The target was a DUF1841 family protein from Bacteroidota: MNAKEVLKQQFMAIVNNQLREGEPPETALALQRLVGEGYAEADARAMIAQCVAVEIYQVMQNEEPFNLARYLRNLSNLPQTPEES

The starting binder was a nanobody, numbered sequentially along its chain: QVQLQESGGGLVQAGGSLRLSCAASGRTSSIDIMGWYRQAPGKERELVATIFRGGATFYADSVRGRFTIARDNAKNTVYLQMNSLNPEDTAVYYCNAISLGRGLAGTTHYWGQGTQVTVSS

Backbone model:
Amino acid sequence: MNAKEVLKQQFMAIVNNQLREGEPPETALALQRLVGEGYAEADARAMIAQCVAVEIYQVMQNEEPFNLARYLRNLSNLPQTPEES
Amino acid sequence: QVQLQESGGGLVQAGGSLRLSCAASGRTSSIDIMGWYRQAPGKERELVATIFRGGATFYADSVRGRFTIARDNAKNTVYLQMNSLNPEDTAVYYCNAISLGRGLAGTTHYWGQGTQVTVSS
Repeated sequence: MNAKEVLKQQFMAIVNNQLREGEPPETALALQRLVGEGYAEADARAMIAQCVAVEIYQVMQNEEPFNLARYLRNLSNLPQTPEES
Repeated sequence: QVQLQESGGGLVQAGGSLRLSCAASGRTSSIDIMGWYRQAPGKERELVATIFRGGATFYADSVRGRFTIARDNAKNTVYLQMNSLNPEDTAVYYCNAISLGRGLAGTTHYWGQGTQVTVSS
């Protein structure tokens, strides 16, 4: 398994943890909305994982805190590609 | 809280190898990501390599293929194997741990005191 695939699995695991814990609640709401709009659940989870990835890269690369406001905005805009600003 | 202690730094000739270790203690069950950053004189601290709780790794482009990060979960210890060292790798290397927090709120970075790596030509 290549490095990109392993990283995607890590981000998916973070999404799964959010859903299991109910925190933030917006993650479950985004999943429900995307499925209701006709996306397969796996595709919806992958799109949410991209929003997580944006935040994790900022945390590591720029030593920034996880920006919850940006994460929630990106979730609400899915399926639009997450923004870094 | 979490405490980090680095070891393994030193002086090495170009082309040589070093292995850094970082032992974590305290509330280690909260750590999601561990890794290494470095700061050369007059430069900003930069990411070198990280490893996630689940084993995924990430490397800066400048070290990919030469450095390997690994974790011993039983010992809460992360290692950085540094091969094919060159003088541009000279820096203070800092161990870092990241707790993302519940719901990803409250991200916390923990830092070690740093260990000097000097690569002579």

Every structure and binding outcome here is a prediction, with no experimental measurement behind it.

Round 1 made the swap I33→T in the binder's CDR1, where isoleucine lay against target M60. It was predicted to impair binding severely, and the variant could not be placed reliably on the target. A smaller, more polar side chain probably made a poor partner for the greasy methionine. The starting design remained the baseline.

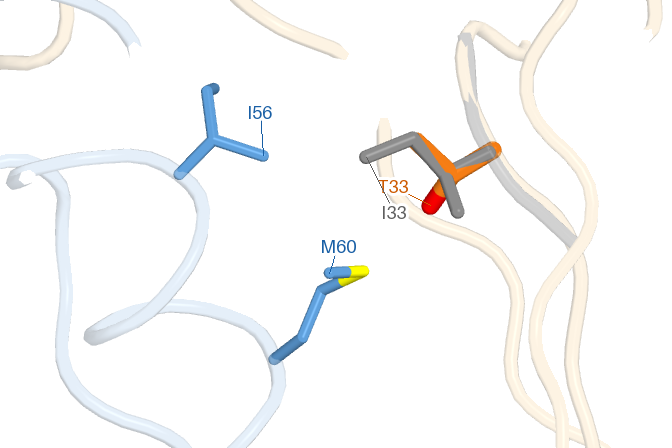
I33→T near target I56 and M60, with the old side chain gray, the new one orange and target residues blue. Throughout, dashed lines are the polar contacts of just the one model drawn; the discussion ignores those that don't recur across predictions.

Round 2 tried G103→N in CDR3, at a glycine that grazed target E21, E23 and P24. Predicted binding hardly changed, and the swap was not kept. The asparagine hydrogen-bonded to target E21 and made a backbone hydrogen bond with target Q18, but lost contacts elsewhere, at target Y57, M60 and P65, may have offset these gains.

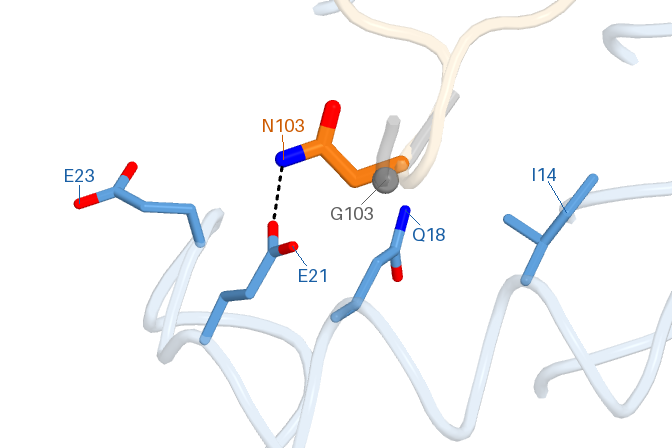
G103→N beside target I14, Q18, E21 and E23.

Round 3 combined I33→V/F52→Y/T107→I. Binder I33 touched target M60, while F52 in CDR2 nestled among target L7, Q10, F11, I56 and M60. In CDR3, T107 met target V59 and P65 and hydrogen-bonded to the backbone of F66. The set was computed to be highly unfavorable. No dependable complex emerged; burying a hydroxyl at 52 or removing one at 107 could have been costly, but neither was isolated.

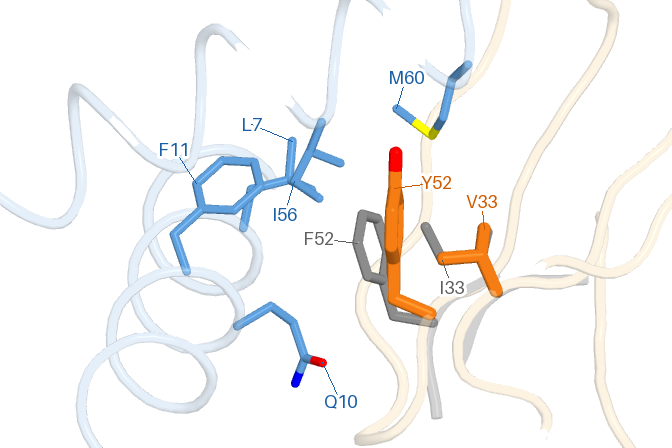
F52→Y and I33→V with target L7, Q10, F11, I56 and M60.

In round 4, R53→Y/G54→P/L104→P altered two loops. In CDR2, R53 had no lasting partner and G54 brushed target Q10; in CDR3, L104 rested on target I14 and F66. By the model, this variant was far less likely to bind. Its placement was uncertain, perhaps because prolines restricted the shapes the loops could take.

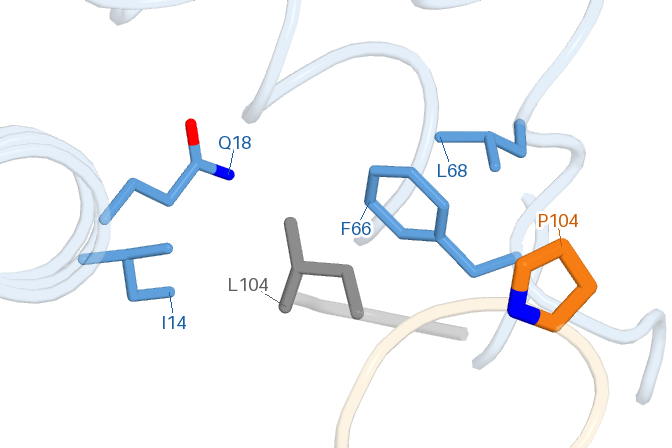
L104→P near target I14, Q18, F66 and L68.

Round 5 introduced T57→L/F58→N/I98→L. In CDR2, T57 skimmed target L7 and F58 lay on target Y57 and M60, while I98 in CDR3 met target V59. Predicted binding was greatly impaired, with no trustworthy arrangement of the chains. Losing the aromatic ring and reshaping the side chain at 98 were both plausible causes.

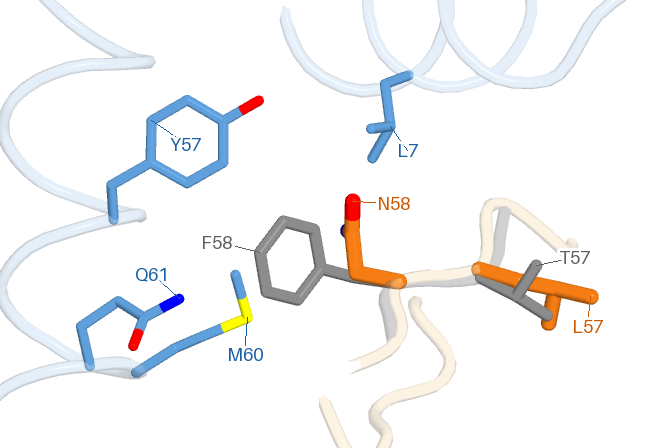
F58→N and T57→L with target L7, Y57, M60 and Q61.

Round 6 changed only the isoleucine against target V59, through I98→M. This was computed to be strongly unfavorable and gave no reliable complex. Since methionine is also hydrophobic, the site probably depended on isoleucine's compact, β-branched shape, which the leucine of round 5 also lacked.

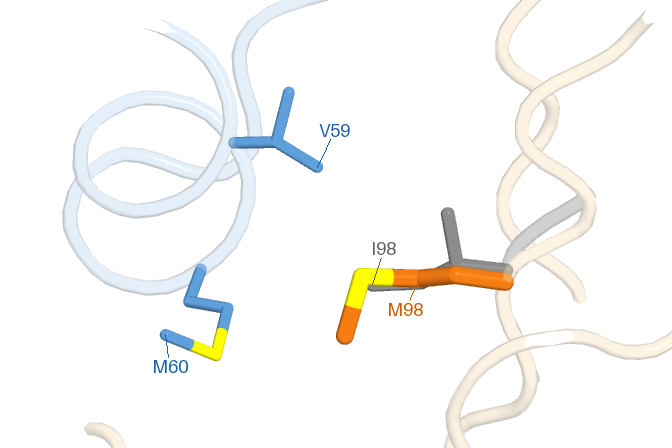
I98→M beside target V59 and M60.

Round 7 tested R53→L/R102→L/L104→R. Binder R53 had no regular contact, R102 in CDR3 just reached target E21 and E23, and L104 sat on target I14 and F66. The variant was about as likely to bind, by the model, so the baseline stood. Binder R104 only grazed target E23, but L102 took up the contact with target F66, possibly compensating.

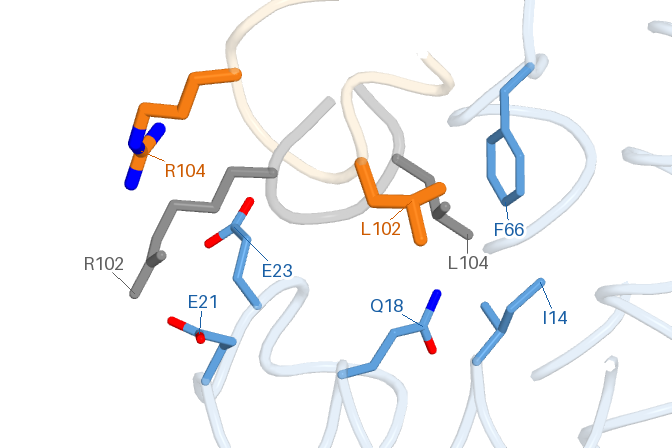
R102→L and L104→R with target I14, Q18, E21, E23 and F66.

Round 8 made R102→K, replacing the arginine at the edge of target E21 and E23. The swap was predicted to impair binding. Lysine kept the positive charge and a faint contact with target E21, so the contacts offered little explanation.

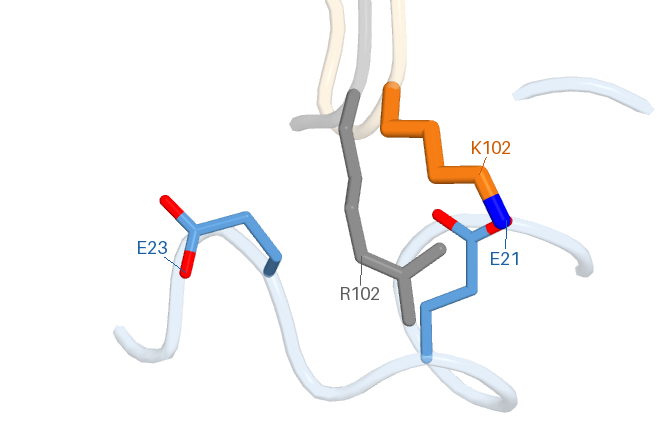
R102→K near target E21 and E23.

In round 9, G55→N added a side chain at a CDR2 position with no consistent target contact. The model made this variant less likely to bind. Asparagine only brushed target V6, so the cost may have come from losing glycine's backbone freedom.

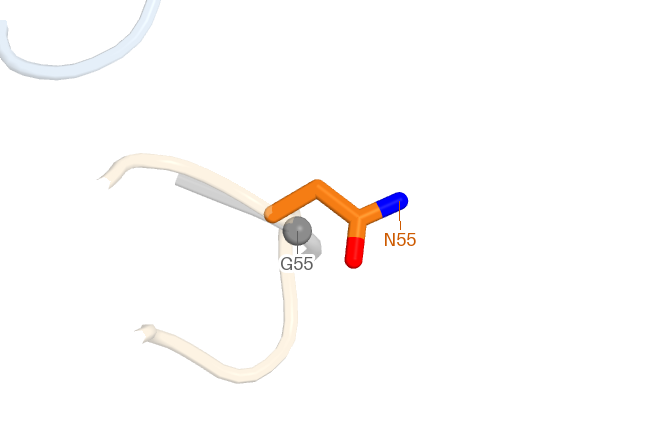
G55→N, with no target residue close enough to be drawn.

Round 10 applied F52→N to the ring surrounded by target L7, Q10, F11, I56 and M60. The computed effect was very unfavorable, and the binder found no convincing position. A small amide presumably could not cover this mostly nonpolar patch between helices.

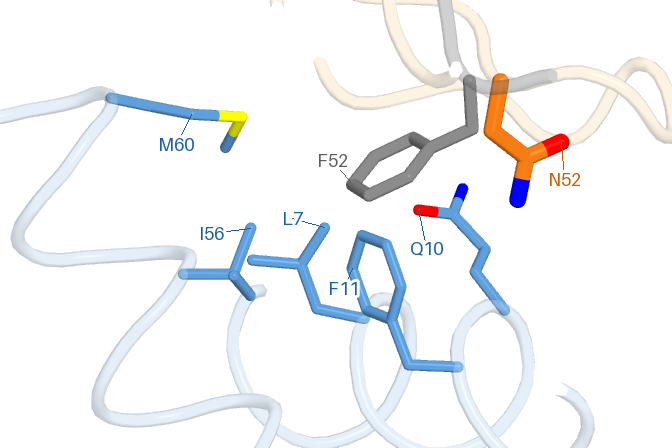
F52→N among target L7, Q10, F11, I56 and M60.

Round 11 applied L104→Q to the leucine lying on target I14 and F66. It was predicted to improve binding and became the baseline. Glutamine kept both contacts, which alone did not explain the gain. Its methylene groups may have preserved the packing while its amide better suited polar neighbors such as target Q18.

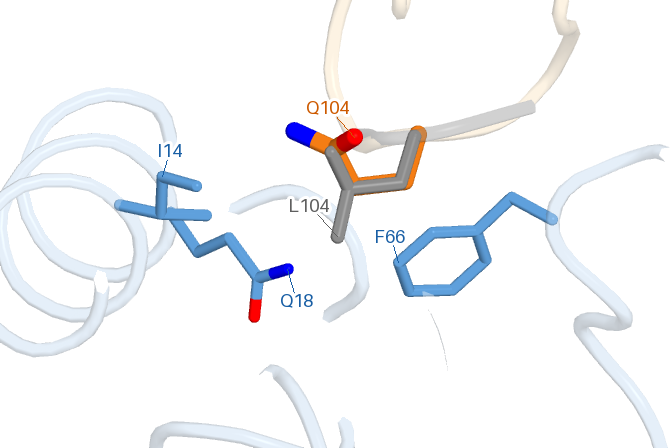
L104→Q with target I14, Q18 and F66.

Round 12 tried S99→D at a CDR3 serine with no stable target partner. It was computed to be unfavorable. Aspartate found no partner either, but binder I33, A56 and Q104 lost their respective contacts with target M60, L7 and F66, while binder F58 gained target L7. The added charge may have shifted the loop and, with it, the binder's seating.

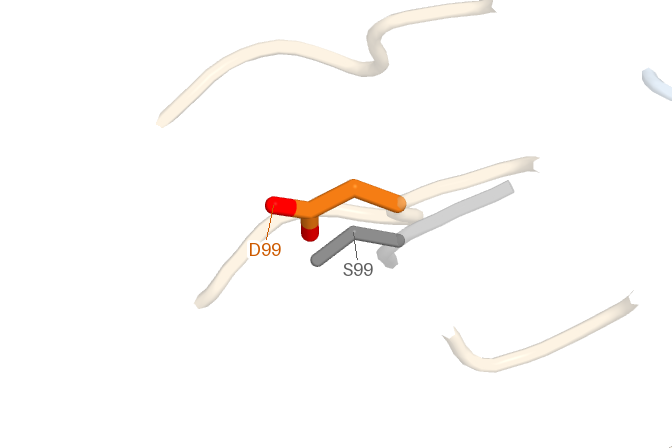
S99→D, with no target residue within drawing range.

Round 13 brought together A56→G/F58→Y/T108→K. In CDR2, A56 touched target V6 and L7, and F58 touched target Y57 and M60; T108 in CDR3 had no persistent contact. The combination was predicted to impair binding. Binder G56 merely skimmed target Q10, Y58 lay on target L7 instead, and T107 left target V59. Reduced nonpolar packing may have outweighed new framework contacts with target Q61 and E63, though no single swap could be blamed.

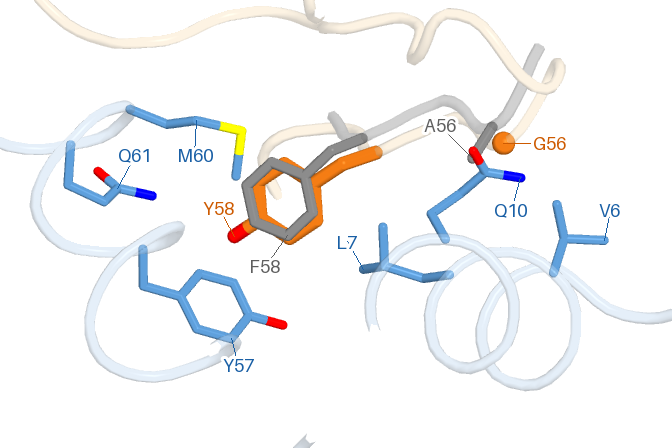
F58→Y and A56→G with target V6, L7, Q10, Y57, M60 and Q61.

In round 14, H109→K replaced a CDR3 histidine set against target V59 and E63. Binding became far less likely, by the model, and no credible complex formed. Although lysine might have paired with the glutamate, the flat ring's packing seemed to matter more than charge.

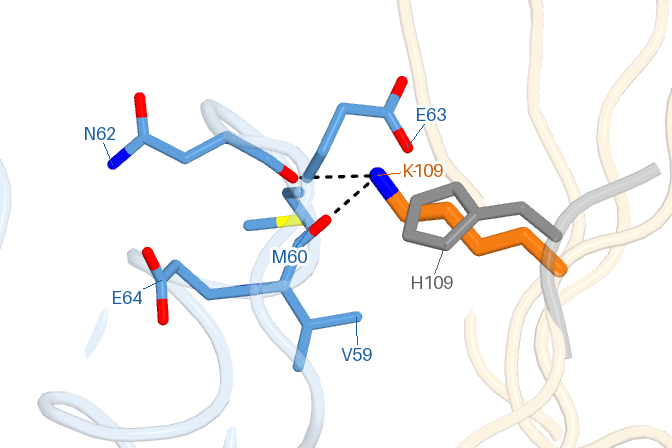
H109→K near target V59, M60, N62, E63 and E64.

Round 15 used F58→W to enlarge the ring on target Y57 and M60. This was computed to be unfavorable. Tryptophan contacted target A3 and L7 instead, which apparently did not make up for leaving the original partners.

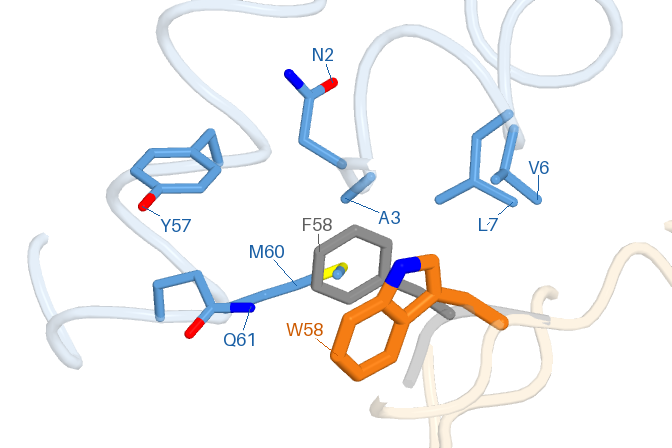
F58→W with target residues including A3, L7, Y57 and M60.

Round 16 made I33→W/G54→Y/R102→G. Binder I33 leaned on target M60, G54 was at the fringe of target Q10, and R102 lightly touched target E21 and E23. The trio was predicted to impair binding drastically and left the binding geometry unresolved. Crowding by either new ring was a possible cause.

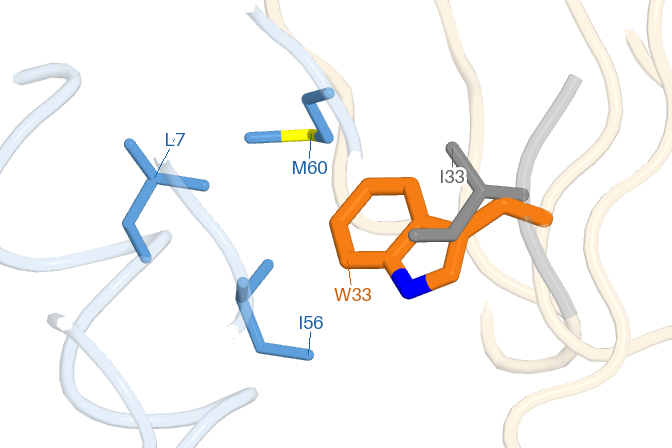
I33→W beside target L7, I56 and M60.

Round 17 tested G54→A/R102→L/H109→W. The first two positions made glancing contacts with target Q10 and with target E21 and E23, respectively, while H109 rested on target V59 and E63. By the model, the result was less likely to bind. Binder W109 extended its reach to target E64 and P65, and L102 met target Q18 and F66, but Q104 lost target F66. The leucine may have competed with the glutamine for that surface.

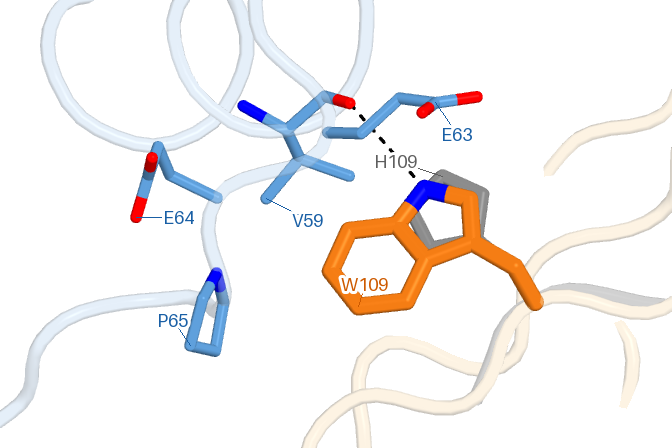
H109→W with target V59, E63, E64 and P65.

Round 18 combined A56→G/F58→Y/G106→N. Binder A56 lay on target V6 and L7, F58 lay on target Y57 and M60, and G106 in CDR3 had no lasting contact. The set was computed to be favorable, and all three swaps joined Q104 in the baseline. Binder Y58 spanned target A3, L7 and M60, G56 grazed target Q10, and N106 had no regular partner. Elsewhere, binder R102 settled against target E23, while I33, L100 and T107 lost some packing.

Round 13 had shared both CDR2 swaps, so the difference lay in adding G106→N, omitting T108→K, or both. One possible reason was that the ring at 58 held on to target M60 here, unlike in rounds 13 and 15.

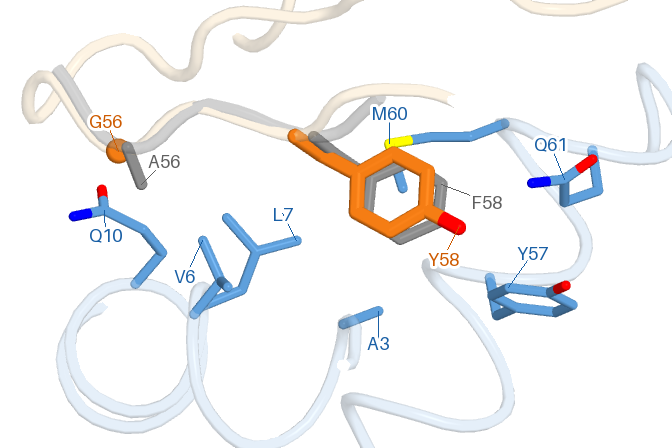
F58→Y and A56→G with target A3, V6, L7, Q10, Y57, M60 and Q61.

Round 19 made R102→T at the arginine now resting on target E23. The swap was computed to be roughly neutral and was not carried forward. Threonine kept the contact, suggesting that it did not require a positive charge.

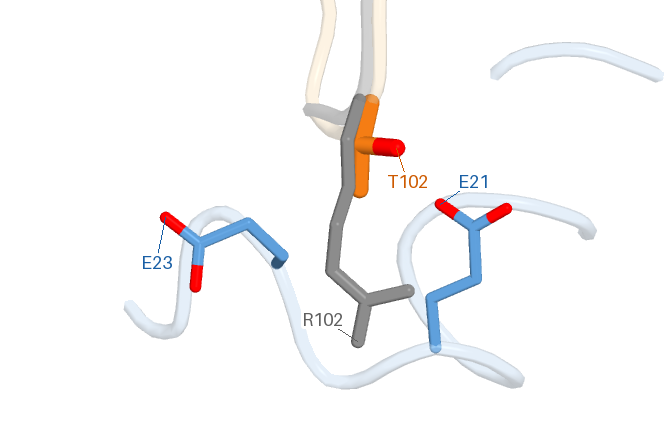
R102→T near target E21 and E23.

The best design overall came from round 18 and carried A56→G/F58→Y/L104→Q/G106→N. By the model, it was far more likely to bind than the start, and its interface was predicted with confidence.

Its sequence was: QVQLQESGGGLVQAGGSLRLSCAASGRTSSIDIMGWYRQAPGKERELVATIFRGGGTYYADSVRGRFTIARDNAKNTVYLQMNSLNPEDTAVYYCNAISLGRGQANTTHYWGQGTQVTVSS

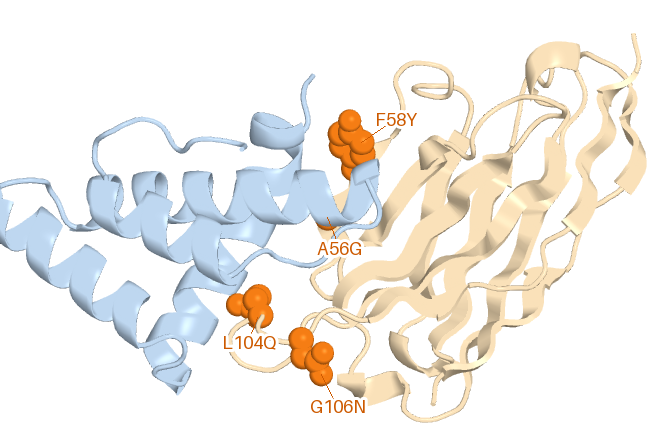
The whole final complex, with the target pale blue, the binder pale orange and side chains that differ from the start as orange spheres.

The predictions favored a binder that covered the target's nonpolar helical surface with closely fitting side chains. That meant phenylalanine at 52 against target L7, I56 and M60, isoleucine at 98 against target V59, and an aromatic ring at 58 that still reached M60. Isoleucine was also the safest residue at 33, although its own contact had faded by the end.

Around this core, the model preferred side chains that could both pack and hydrogen-bond. In the final complex, binder Q104 lay on target I14 and F66 and bonded to Q18, while binder T107 and H109 bonded to the target backbone at F66 and E64. The unaltered framework contributed too, with Y37 bonding to the backbone of target M60 and R45 forming a salt bridge with target E63.

The predictions argued against small polar residues at binder positions 33 and 52, long flexible ones at 98 and 109, asparagine at 55, tryptophan at 58, aspartate at 99 and lysine at 102. Extra contacts at the rim did not by themselves improve predicted binding.